Engineer: What is the target?

Analyst: A bacterial GDP-mannose pyrophosphatase from Pseudomonadota, possibly one domain of it.

Engineer: Here are the sequences, each numbered sequentially rather than by an antibody scheme.

Target: MIPSSRTSSPSESHLREEGTSSEVLVDGNFLKARRDTVRLPDGSTATREYVIHPGAVVVVPLLDDGRVVLERQYRYPVGQVMTEFPAGKLDAGEDPFVCGRRELLEETGYSAREWACARPMHLAVAYSTEIIHVYFARGLSLGERRLDVGEFVDVFSATPEELIGWCRDGTVTDAKTLTCTLWLQNVLSGAWTLDWQTLEPGDAAG

Starting nanobody: QVQLVESGGGLVQPGRSLRLSCAASGYSISLYAAAWYRQAPGKQRELVASITSAGITKYADSVKGRFTISRDNGKNTVYLQMNSLKPEDTAVYYCNVGNGLYWGQGTQVTVSS

Which site are we discussing?

Analyst: It spans the target's helical P160, E161, I164 and V187 to S189, strand residue R138, and loop residues D64, D65, G190 and W192. Every structure and binding effect here is computed, not measured in a laboratory.

Engineer: Does L31->I + A34->M + L101->S in the nanobody weaken the interaction?

Analyst: No, it is predicted to tighten, and this candidate becomes the parent. The start has no reliable pose, but now I31 in CDR1 rests against the target's E161 and forms a backbone hydrogen bond with its S189. S101 in CDR3 grazes the target's D64, and M34 makes no lasting contact. The credit can't be divided.

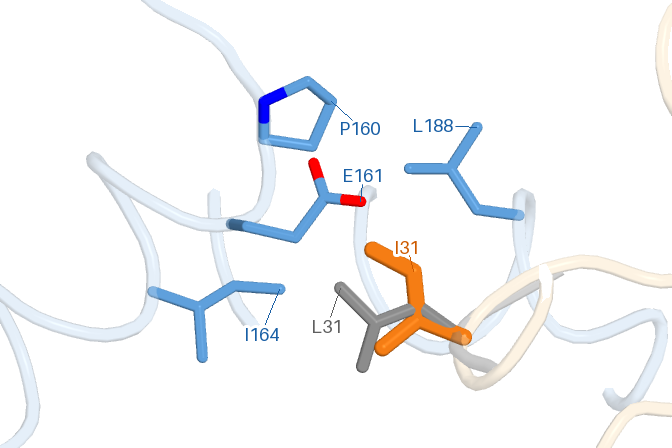
L31->I near target P160, E161, I164 and L188, with the old side chain gray, the new one orange and target residues blue. Dashes in these pictures mark polar contacts in a single prediction; some don't hold up in repeat predictions, and the text doesn't count them.

Engineer: Is I31->A + T52->F + Y102->V going to bind worse?

Analyst: Yes, far worse by prediction, with no dependable pose. In the parent, I31 lies against target E161, T52 in CDR2 against G190, and Y102 in CDR3 brushes D64. Alanine offers less packing surface, and phenylalanine may be too bulky beside G190.

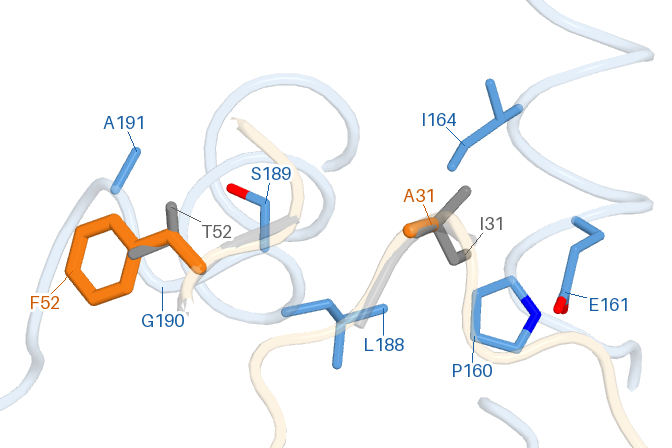
I31->A + T52->F laid onto the parent's pose, near target E161, L188 and G190.

Engineer: Would ordering S53->A + N99->Q + G100->S give me a better binder?

Analyst: No, a roughly equivalent one in the predictions, so the parent stays. A53 in CDR2 keeps serine's packing and backbone bond with target S189, suggesting the hydroxyl is dispensable. Q99 in CDR3 retains a backbone bond to R138 and adds a hydrogen bond to W196. Position 100 stays out of steady contact.

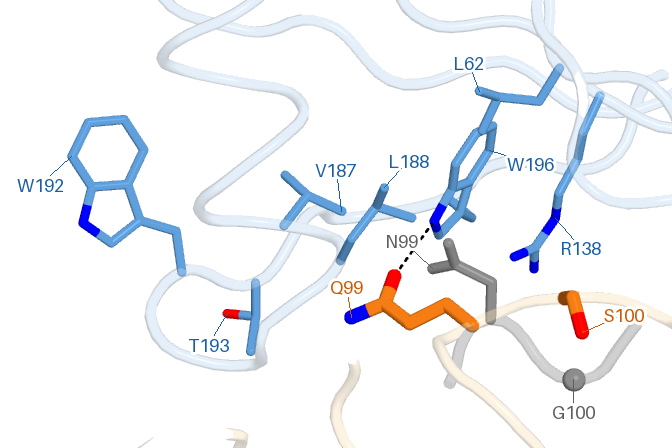
N99->Q + G100->S near target R138, V187, W192 and W196.

Engineer: Does I31->L + Y32->K + A33->G weaken the interaction?

Analyst: Yes, the prediction is weaker, and the pose changes. These CDR1 positions leave the target's E161, L188 and S189. L31 settles among F97, W115 and Y135, K32 forms a salt bridge with D203, and G33's backbone bonds to D95. The new contacts apparently don't replace the old.

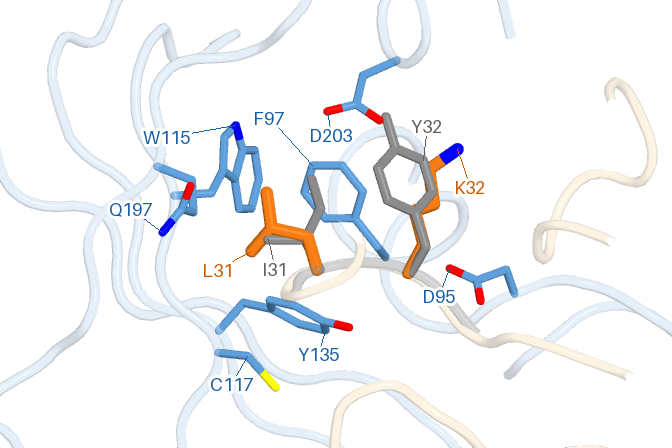
I31->L + Y32->K near target F97, W115, Y135 and D203, with the old binder laid onto the new pose.

Engineer: Is S28->T + I56->D going to bind worse?

Analyst: No, it is expected to bind better, and becomes the parent. S28 in CDR1 only skims target E161, whereas T28 makes a backbone hydrogen bond to it. Threonine's branching may steady the loop. Position 56 in CDR2 has no stable contact either way, though an indirect contribution is possible.

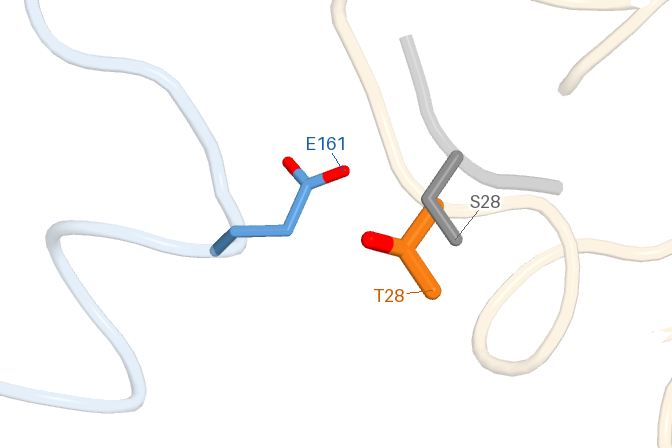
S28->T beside target E161.

Engineer: Would ordering Y32->L + T52->V give me a better binder?

Analyst: No, a much worse one is predicted, without a credible pose. Leucine removes the aromatic ring resting on target L188. Valine keeps threonine's shape beside G190 but lacks its hydroxyl. Either could matter.

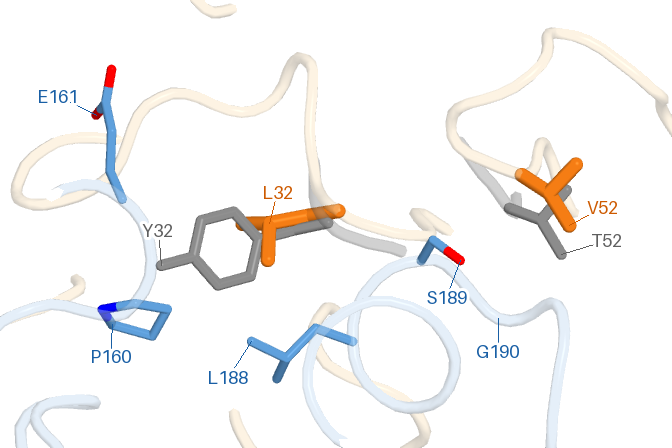
Y32->L + T52->V near target E161, L188 and G190.

Engineer: Does I31->L + Y32->G + Y102->W weaken the interaction?

Analyst: Yes, the modelled interaction weakens greatly, and no clear pose emerges. Glycine leaves no side chain to cover target L188, leucine reshapes the residue lying on P160 and E161, and tryptophan adds bulk where Y102 only brushes D64 and D65.

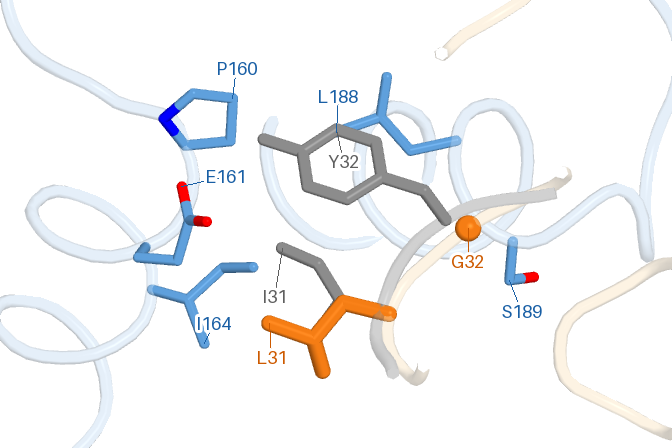
I31->L + Y32->G laid onto the parent's pose, near target P160, E161 and L188.

Engineer: Is S53->A + T57->I + N99->Q going to bind worse?

Analyst: No, far better by prediction, making it the parent. A53 preserves the contacts with target S189. Q99 trades a backbone bond to R138 for a side-chain bond to V187's backbone, perhaps through its longer reach. The nanobody's Y27 also gains a bond to target D65's backbone. Position 57 in CDR2 has no steady contact before or after. S53->A and N99->Q appeared in a neutral candidate earlier, but with another partner and parent, so that doesn't single out I57.

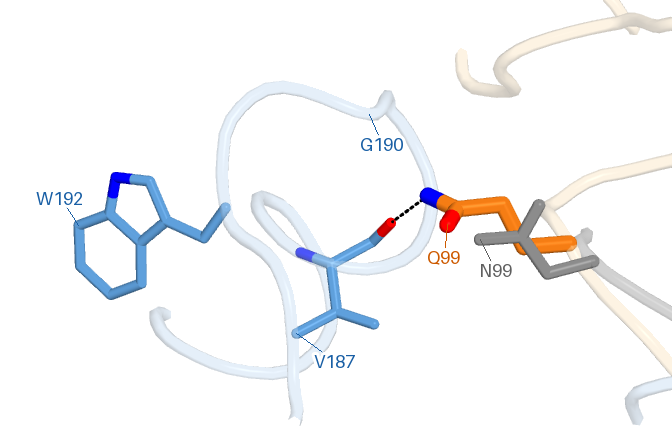
N99->Q near target V187, G190 and W192.

Engineer: Would ordering Y27->F + Y32->V + G98->L give me a better binder?

Analyst: No, the expected binder is far worse, with no trustworthy pose. Both CDR1 hydroxyls go: Y27's bonds to target D65's backbone, and Y32's to E161. Leucine may also crowd L188, which G98 in CDR3 just reaches.

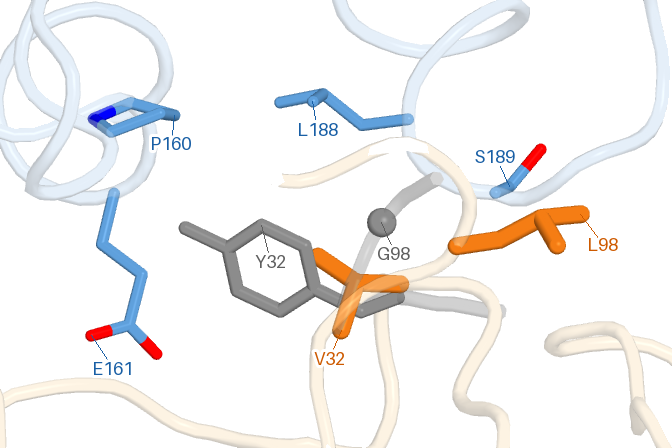
Y32->V + G98->L near target E161, L188 and S189.

Engineer: Does G26->N + Y27->W + G98->T weaken the interaction?

Analyst: Yes, sharply, according to the prediction. None of the replacements holds a target contact, so the bond to D65 and the light touches on E161 and L188 vanish. The nanobody's T28 also lets go of E161, and Q99 of V187. The glycines may permit loop shapes that larger residues disfavor.

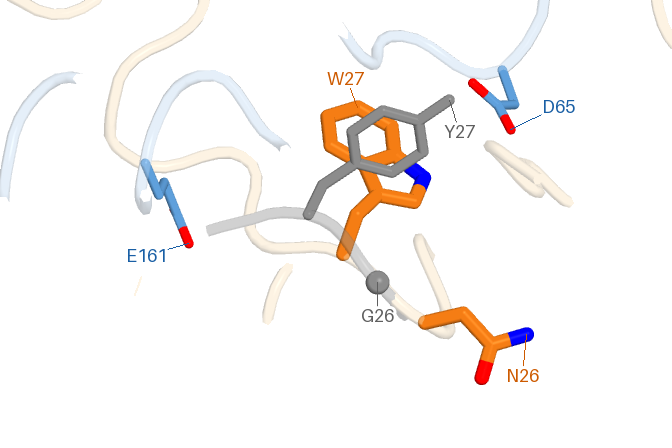
Y27->W + G26->N near target D65 and E161.

Engineer: Is Y27->F + Y102->F going to bind worse?

Analyst: Yes, the computed binding is far worse, though only two hydroxyls go. F27 cannot bond to target D65 and merely grazes E161. F102 loses the backbone bond with D64, presumably through a shift, since that bond uses no hydroxyl. T28 releases E161, while Q99 gains a bond to W192's backbone.

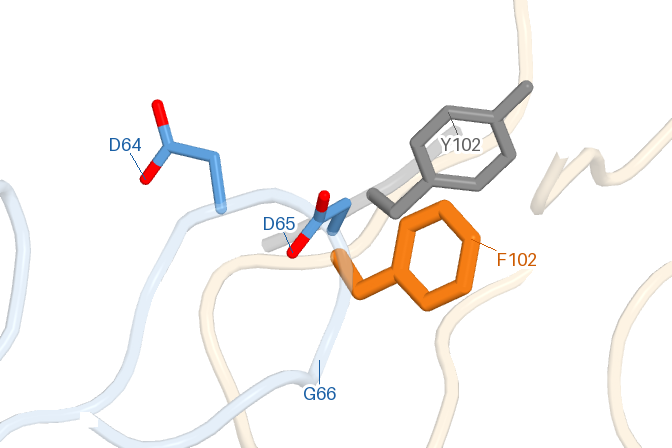
Y102->F near target D64, D65 and G66.

Engineer: Would ordering G26->E + Y27->W + I31->R give me a better binder?

Analyst: No, a far worse one is predicted. R31 swaps packing on target E161 for a salt bridge, but E26 makes no steady contact, and W27 leans on G66 instead of bonding to D65. T28 loses E161 too. Matching that charge doesn't rescue this combination, nor do new contacts from the nanobody's Q3, Q99 and Y102.

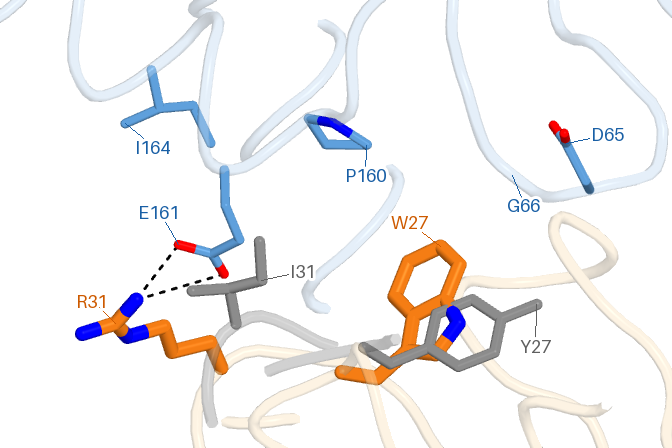
I31->R + Y27->W near target D65, G66 and E161.

Engineer: Does G26->T + A53->S + G98->D weaken the interaction?

Analyst: Yes, the predicted weakening is large. S53 holds target S189 as alanine does, so suspicion falls on the glycine replacements. Neither keeps its glancing contact, and Y27 and Y32 lose their bonds to target D65 and E161, suggesting displaced loops.

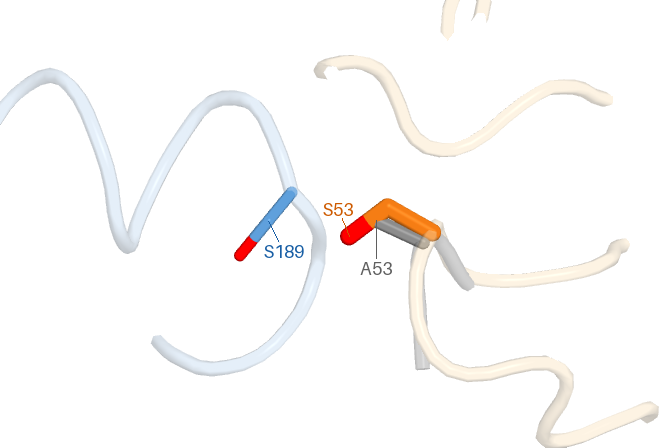
A53->S beside target S189.

Engineer: Is I31->L + Y32->F + S101->L going to bind worse?

Analyst: Yes, much worse in the predictions. L31 still packs against target E161, but F32 keeps only L188, having no hydroxyl for E161. L101 presses on G66 and L188, where serine just skims D64 and R138. Y27's bond to D65 disappears, so the extra bulk may shift the fit.

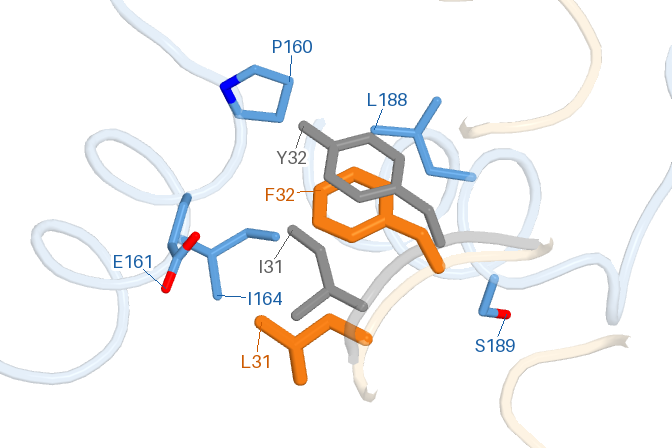
Y32->F + I31->L near target P160, E161 and L188.

Engineer: Would ordering G26->R + I31->V + A33->L give me a better binder?

Analyst: No, a far worse one is expected, with no convincing pose. Arginine replaces a flexible glycine near target E161, valine trims the packing there, and leucine may obstruct position 33's backbone bond with L188.

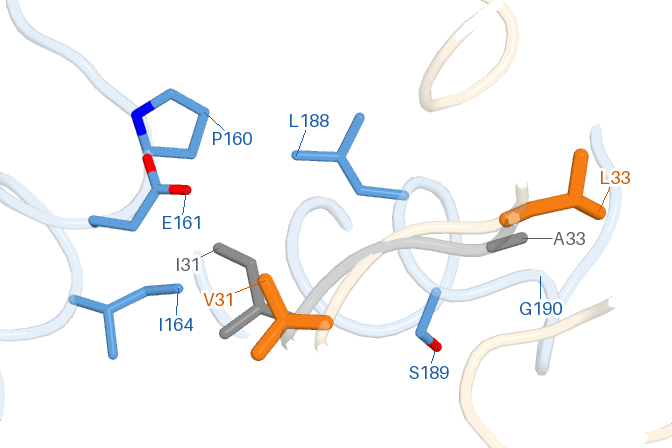
I31->V + A33->L near target E161, L188 and S189.

Engineer: Which design comes out best?

Analyst: The current parent, carrying S28->T + L31->I + A34->M + S53->A + I56->D + T57->I + N99->Q + L101->S. It is predicted to bind far better than the start, with a confidently modelled interface.

Its sequence is: QVQLVESGGGLVQPGRSLRLSCAASGYTISIYAMAWYRQAPGKQRELVASITAAGDIKYADSVKGRFTISRDNGKNTVYLQMNSLKPEDTAVYYCNVGQGSYWGQGTQVTVSS

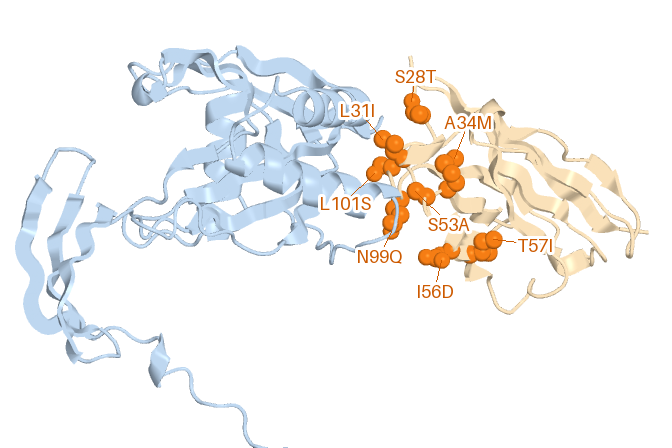
The final complex, target pale blue and nanobody pale orange, with side chains that differ from the start as orange spheres.

Engineer: So what does this target want?

Analyst: The predictions favor a CDR1 gathered around target E161: T28 to hydrogen-bond, branched I31 to pack, and Y32 to bond while its ring covers L188. They favor small A33 and A53, whose backbones bond with target L188 and S189, compact T52 against G190, and Q99 reaching V187's backbone. At the target's acidic loop, framework V2 packs on D65, Y27's hydroxyl bonds to D65's backbone, and Y102's backbone bonds with D64.

Mutations always come in groups here, so individual roles are inferences. Still, the predictions argue against replacing the nanobody's tyrosines at 27, 32 and 102, even with phenylalanine, against giving its G26 or G98 a side chain, and against exchanging I31, A33 or T52.